The target is the chemotaxis protein CheW from Burkholderiales.

Target sequence: MTALSVIEQQAVETAAPREVLTCRLGAEAYAIDILAVQEIRRQEPATRIANAPAHVLGVMNLRGVIVPIVDLRRQLGLPAESGTNTVTIVVNVDHRTVGLVVDAVSDVVALSAEQIQPRPSLGPQVDSDFIVGLAQVDGAEGQRLLLLVDLVLLLGEL

Starting minibinder sequence: MSKEKEEKLREQARKMLESGKIFGFLEGNYYIPLEVLVEFILEDAEFPYTKEEVKEVLKEVMNQ

Backbone model:
Amino acid sequence: MTALSVIEQQAVETAAPREVLTCRLGAEAYAIDILAVQEIRRQEPATRIANAPAHVLGVMNLRGVIVPIVDLRRQLGLPAESGTNTVTIVVNVDHRTVGLVVDAVSDVVALSAEQIQPRPSLGPQVDSDFIVGLAQVDGAEGQRLLLLVDLVLLLGEL
Amino acid sequence: MSKEKEEKLREQARKMLESGKIFGFLEGNYYIPLEVLVEFILEDAEFPYTKEEVKEVLKEVMNQ
Repeated sequence: MTALSVIEQQAVETAAPREVLTCRLGAEAYAIDILAVQEIRRQEPATRIANAPAHVLGVMNLRGVIVPIVDLRRQLGLPAESGTNTVTIVVNVDHRTVGLVVDAVSDVVALSAEQIQPRPSLGPQVDSDFIVGLAQVDGAEGQRLLLLVDLVLLLGEL
Repeated sequence: MSKEKEEKLREQARKMLESGKIFGFLEGNYYIPLEVLVEFILEDAEFPYTKEEVKEVLKEVMNQ
């Protein structure tokens, strides 16, 4: 094997998320790579576009860039009621900027490899391909479970 | 329209249209009406362009 293969393996190991932004969708807590987060905004009306799926609320103009706005609650089949904590998390992955509407954002936590478990194959309560793992972290009320989101897979479903 | 104003409008339009192409919003089943693009340009415009000036530039850049 070449030196490139060794570098690729090391990059995969060191590219594991170290810090994540936690957010809530319905009753569950989710985590996304903080390095992908561009900004967090209060939810604002999106300009509707024709023939979009229900979970695509529309587009916004963010400083001259057209950004699709996706309601993750609708994508997961959850109630999409806007409240005082509803936010749009603007993420940028592979030069694609997308706004993700969630019920709330919480905090940033650091994850180690020991805290991360693969997605359970026998527990289909979360039936989404973009959930790639679980993490248990300490919180104010003891340990909490985070559903780890792969943003590349998530944006591939758009 | 002065050269400076025209160049800035063209640059703004090109940036916006490139971002729309990434997700296919300018063609195909999901479509953003030209009037929406005009309003988006006007929101961020440095100068008080007319809608017709913006529309003309957007059409020109789209045909490049």

Nothing here is measured experimentally; all structures and binding effects are computational predictions.

When the binder takes two swaps, K to G at position 15 and F to N at position 23, its hold on the target is predicted to strengthen. Both sit in the first helix. G15 gives up the lysine's hydrogen bond to the backbone of target R63. F23 lay against target P68, R96 and V98, whereas N23 rests on P68 and T97 and hydrogen bonds to the backbone of I66 and T97. An amide can satisfy backbone groups that a phenyl ring can only cover, which may explain the gain, though neither swap is tested alone. This variant becomes the parent, the design on which further swaps are made.

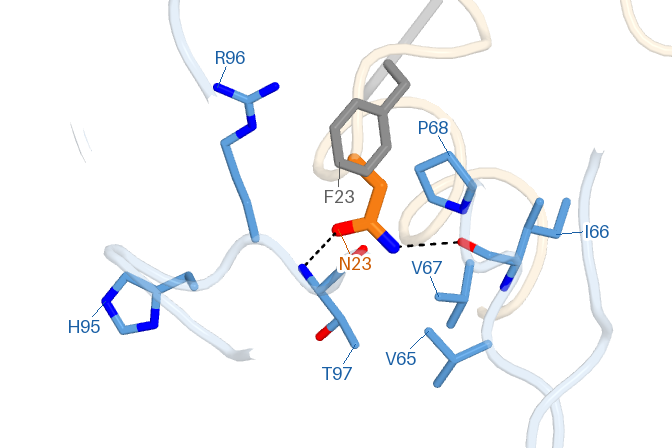
F to N at position 23, with the old side chain in gray, the new one in orange and target residues, including I66, P68 and T97, in blue. Dashes in these pictures mark polar contacts in a single prediction; only those that persist from model to model count as bonds in the text.

If F to V at position 25 goes ahead, the parent is expected to be outperformed as a binder. In the binder's loop, F25 reached target I49, V56, V59 and P68, and valine keeps only V59 and P68. Elsewhere, binder Y31 gains a backbone hydrogen bond with target A50, while binder I32 and F40 meet target I49 and I66, respectively. The smaller side chain may let its neighbors settle closer. The variant is the new parent.

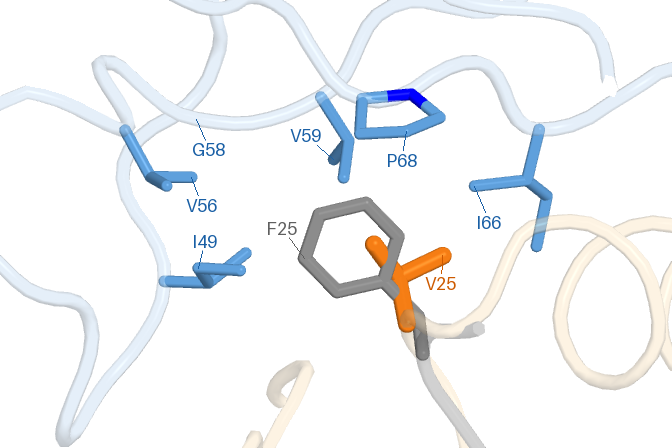
F to V at position 25, with target I49, V56, V59 and P68.

Pairing S to N at position 19 with Y to R at position 30 is predicted to be affinity-neutral. In the first helix, N19 stays against target V65 but lacks the serine's hydrogen bond to the I66 backbone. In the loop, R30 only skims the surface where tyrosine lay on target I49, A52 and P53. New contacts from binder V25, N29 and D44 may offset these losses. The parent is kept.

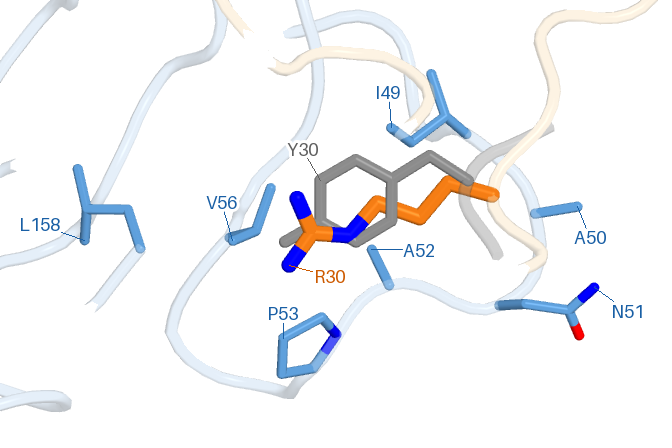
Y to R at position 30, with target I49, N51, A52 and P53.

When N to Q at position 29 and F to Y at position 40 are applied, predicted binding weakens sharply. In the parent, loop residue N29 bonds through its backbone to target N51, and F40 in the second helix lies across target V59, M60, N61 and I66. The variant cannot be placed reliably on the target, so its contacts offer no explanation. An added hydroxyl may suit that largely nonpolar patch poorly, but either swap could be responsible, and both are dropped.

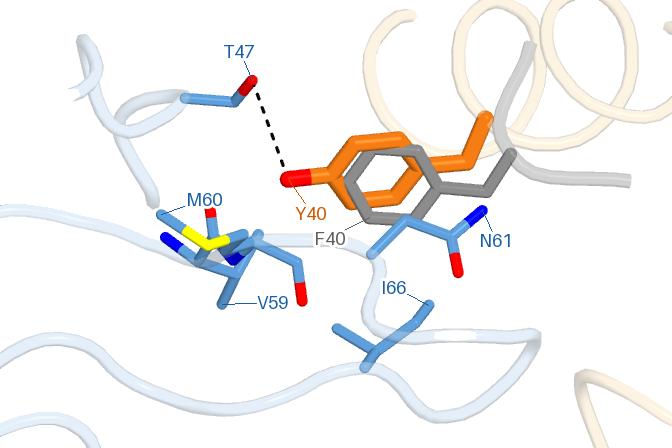
F to Y at position 40, with target V59, M60, N61 and I66.

If I to R at position 22 and E to N at position 43 go ahead, the parent is expected to remain the better binder. In the first helix, I22 only grazed target H95 and R96, while arginine lies against H95 and bonds to its backbone. In the second helix, the shorter N43 loses the glutamate's hydrogen bond to target N61, and binder F40 parts from target I66. The losses seem to outweigh the gain, though the swaps are not separated. Neither is kept.

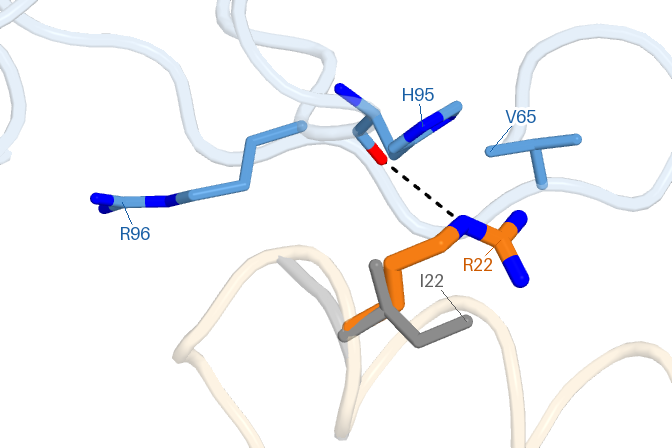
I to R at position 22, with target V65, H95 and R96.

For the modelled complex, D to E at position 44 is an affinity-neutral change. D44, in the second helix, hydrogen bonds to target N61 and the backbone of G64. The longer glutamate trades those bonds for contact with target R63 and G64, apparently an even exchange. The parent retains D44.

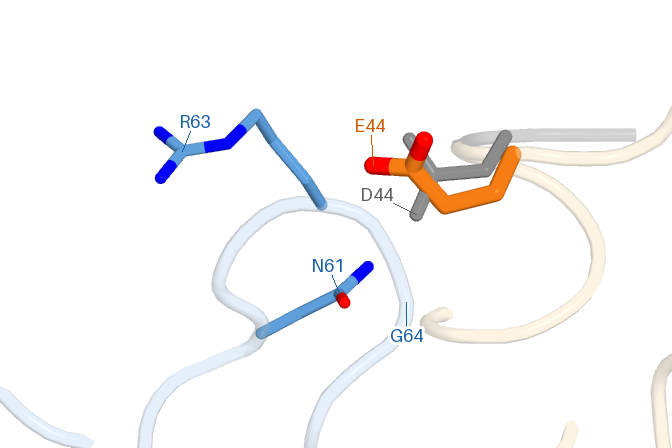
D to E at position 44, with target N61, R63 and G64.

When V to M at position 25 and F to Q at position 40 are applied, the hold on the target is predicted to weaken greatly. No trustworthy bound arrangement emerges to compare with the parent, where V25 and F40 both touch target V59 and its nonpolar neighbors. Replacing an aromatic ring with a polar amide plausibly weakens that cluster, but the longer methionine could also contribute. The parent stands.

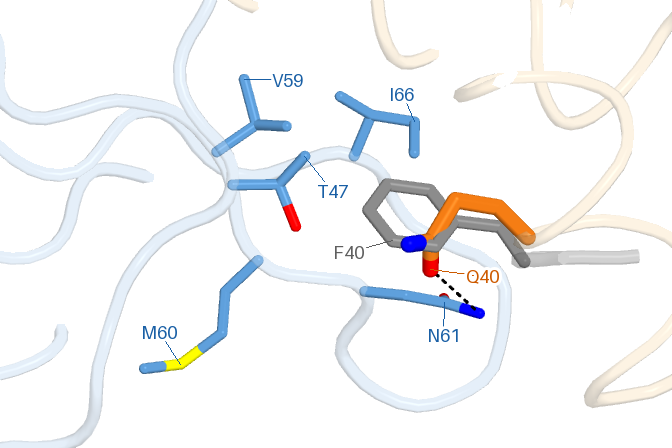
F to Q at position 40, with target T47, V59, N61 and I66.

If I to A at position 22 and N to E at position 23 go ahead, the parent is predicted to be much the better binder. Position 22 makes only glancing contact either way. E23 keeps a hydrogen bond to the backbone of target T97 but loses the one to I66, and binder F40 also loses touch with target I66. A carboxylate cannot donate a hydrogen bond as an amide does, which casts suspicion on E23 without clearing A22. Both swaps are discarded.

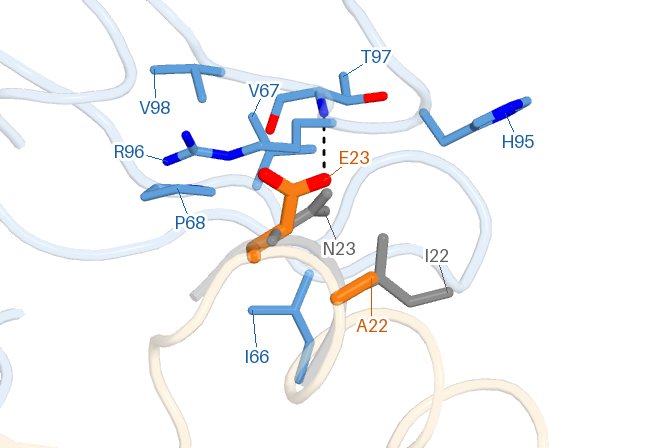
N to E at position 23 and I to A at position 22, with target I66, P68, R96 and T97.

The V to I swap at position 25 is computed to be affinity-neutral. Isoleucine keeps target V59 and P68 and extends to I49 and I66, but binder I32 loses target I49 and binder F40 loses target I66. The extra carbon seems to redistribute nonpolar contact among neighbors with little net gain. V25 stays.

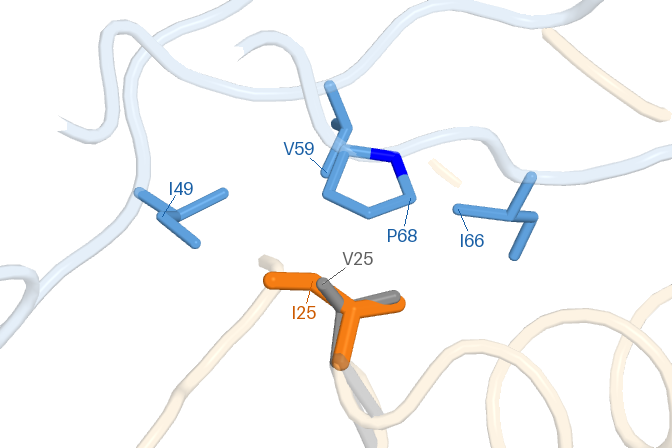
V to I at position 25, with target I49, V59, I66 and P68.

When S to F at position 19 and Y to V at position 30 are applied, binding is expected to weaken substantially. F19 still touches target V65 but has no hydroxyl to bond to the I66 backbone. V30 keeps target I49 and falls short of A52 and P53. Either loss could matter, and added contacts from binder V25 and D44 do not appear to compensate. The parent is unchanged.

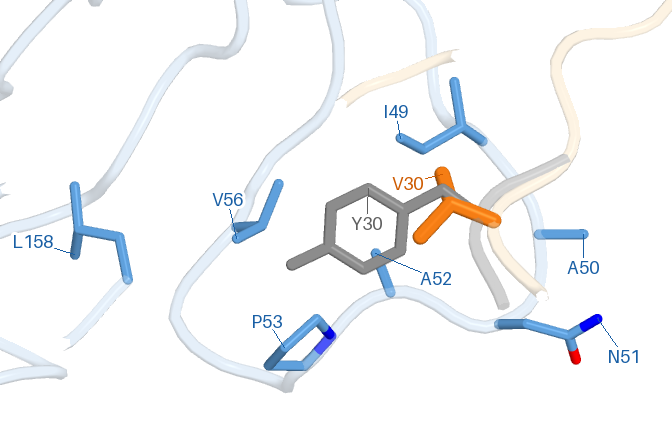
Y to V at position 30, with target I49, A52 and P53.

If N to E at position 23 goes ahead alone, the parent is expected to bind far better than the variant. Here glutamate merely brushes target R96, giving up the contact with P68 and the backbone bonds to I66 and T97. Binder V25 also loses target V59. This swap is therefore enough for a large predicted loss without A22, perhaps because a longer, charged side chain fits poorly against the target backbone. N23 is retained.

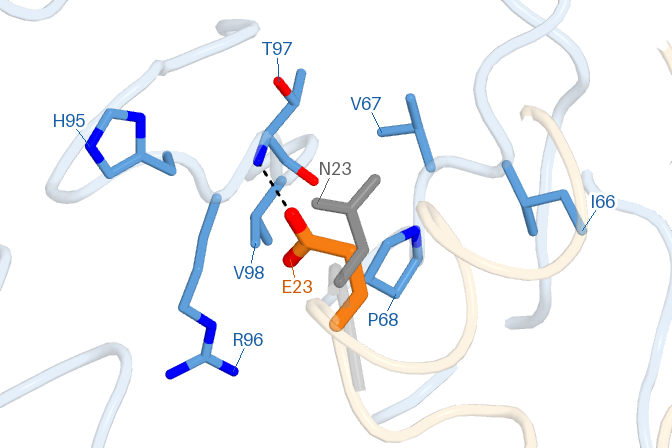
N to E at position 23, with target I66, P68, R96 and T97.

Combining M to L at position 16 with I to K at position 22 is predicted to enhance affinity. In the first helix, M16 touched target I66, and leucine covers G64 as well. K22 lies against target H95, which isoleucine only grazed, and binder V25 gains target I66. Branched leucine may fit more snugly, and lysine may suit the edge of the interface with its long stem and charged tip, but the credit belongs to the pair. This variant becomes the parent.

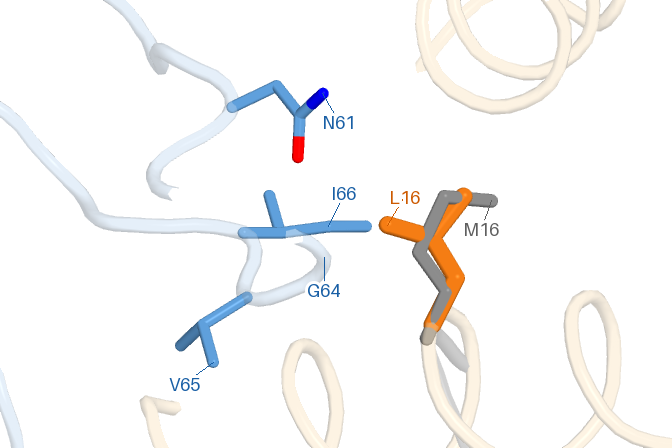
M to L at position 16, with target G64, V65 and I66.

When L to M at position 26 is applied, predicted binding persists essentially unchanged. This loop leucine has only marginal contact with target I66, and methionine makes no lasting contact, so little seems to be at stake. The parent keeps L26.

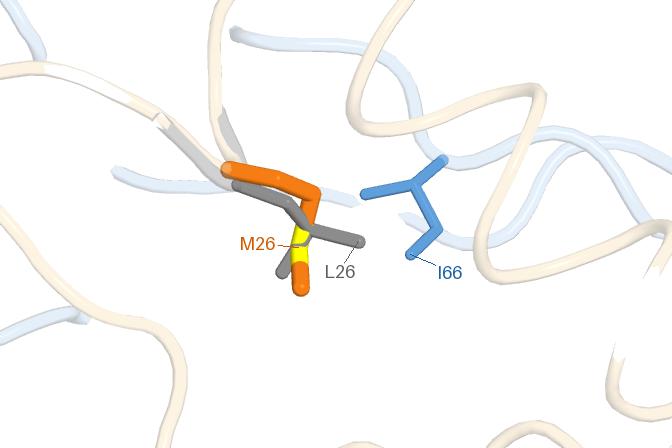
L to M at position 26, with target I66.

If N to D at position 23 goes ahead, the parent is predicted to be the better binder by a wide margin. Aspartate keeps the bond to the backbone of target T97 but loses the bond to I66 and the close fit against P68 and T97. Since it is nearly the same size as asparagine, length alone cannot explain the results at this position. Both acids lack the amide's hydrogen bond donor and bring a charge that is costly to shield from water, a likely shared cause. The swap is dropped.

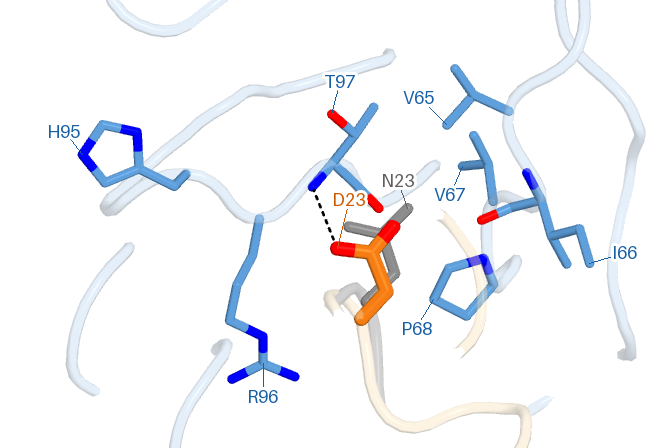
N to D at position 23, with target I66, P68 and T97.

In the modelled complex, S to T at position 19 is an affinity-neutral change. Threonine preserves both the contact with target V65 and the hydrogen bond to the I66 backbone. Its hydroxyl appears to do the same job as serine's, with no evident benefit from the extra methyl group. S19 stays.

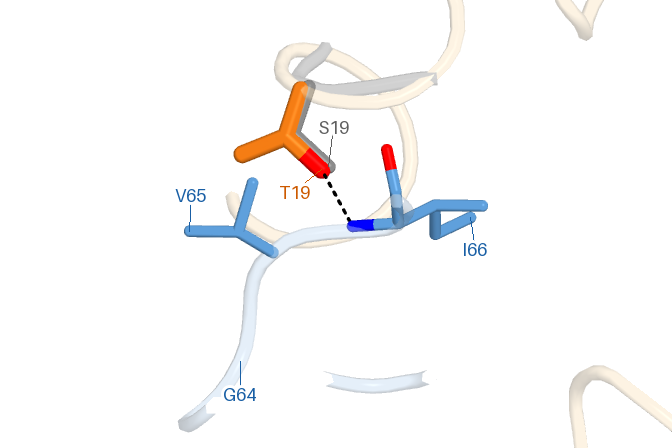
S to T at position 19, with target G64, V65 and I66.

When D to W at position 44 is applied, the hold on the target is expected to weaken. Tryptophan leans on target R63 and gives up the hydrogen bonds to N61 and G64. Glutamate lost those bonds in an earlier parent without a penalty, so the ring's bulk or the missing negative charge near target R63 is a more likely cause. The parent is kept.

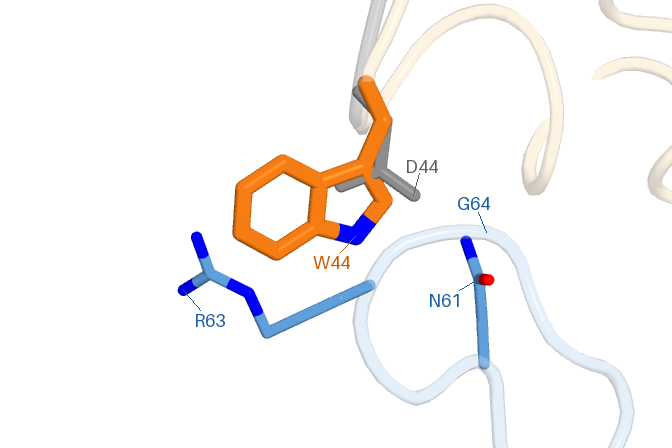
D to W at position 44, with target N61, R63 and G64.

If S to L at position 19 and D to S at position 44 go ahead, the parent is predicted to remain a far stronger binder. L19 touches target V65 but cannot bond to the I66 backbone. S44 loses the bonds to target N61 and G64 with nothing stable in their place, and binder L16 also loses target G64. Removing polar anchors from both helices may explain the drop, though the share of each is unknown. Neither swap is carried forward.

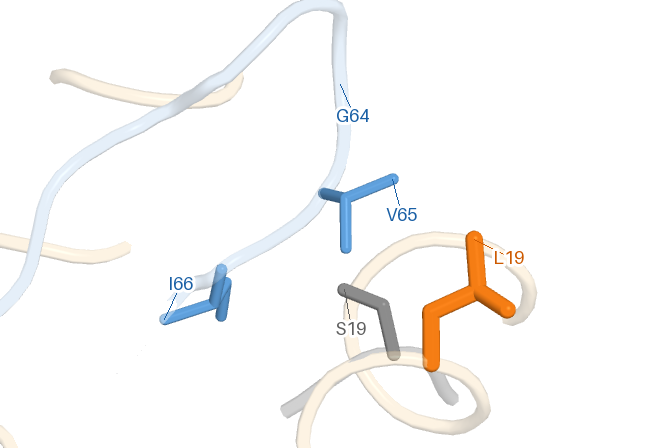
S to L at position 19, with target G64, V65 and I66.

The best design overall carries K to G at position 15, M to L at position 16, I to K at position 22, F to N at position 23 and F to V at position 25. It is predicted to bind far better than the starting design, and its interface is modelled with confidence.

Final sequence: MSKEKEEKLREQARGLLESGKKNGVLEGNYYIPLEVLVEFILEDAEFPYTKEEVKEVLKEVMNQ

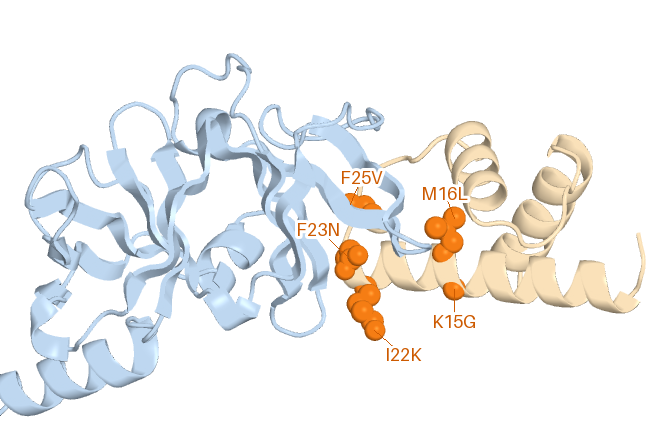
The final complex, with the target in pale blue, the binder in pale orange and the side chains that differ from the start as orange spheres.

The predictions favor a binder that covers CheW's nonpolar surface around I49, V59, I66 and P68 while hydrogen bonding to the nearby backbone. Binder L16, V25, I32 and F40 supply much of that cover. Position 25 does better with valine than with phenylalanine, and isoleucine serves about as well as valine. F40 is prudent to keep, since both variants that make it more polar fare much worse, although each carries a second swap. L16 and K22 are favored as a pair.

The clearest polar preference is for asparagine at binder position 23, whose neutral amide bonds to the backbone of target I66 and T97. Position 19 suits a small hydroxyl side chain, serine or threonine, though a paired variant with asparagine holds level. Position 44 accepts either acid near target R63, and binder E43 is worth retaining for its bond to target N61, on the evidence of a paired swap. In the binder's loop, the backbones of N29 and Y31 engage target N51 and A50, while Y30 covers target I49, A52 and P53.

The predictions argue against acids at binder position 23 and tryptophan at position 44, and less conclusively against bulky nonpolar residues at position 19. Reaching more target residues with a larger side chain is no guarantee of better predicted binding, because its neighbors may lose as much as it gains.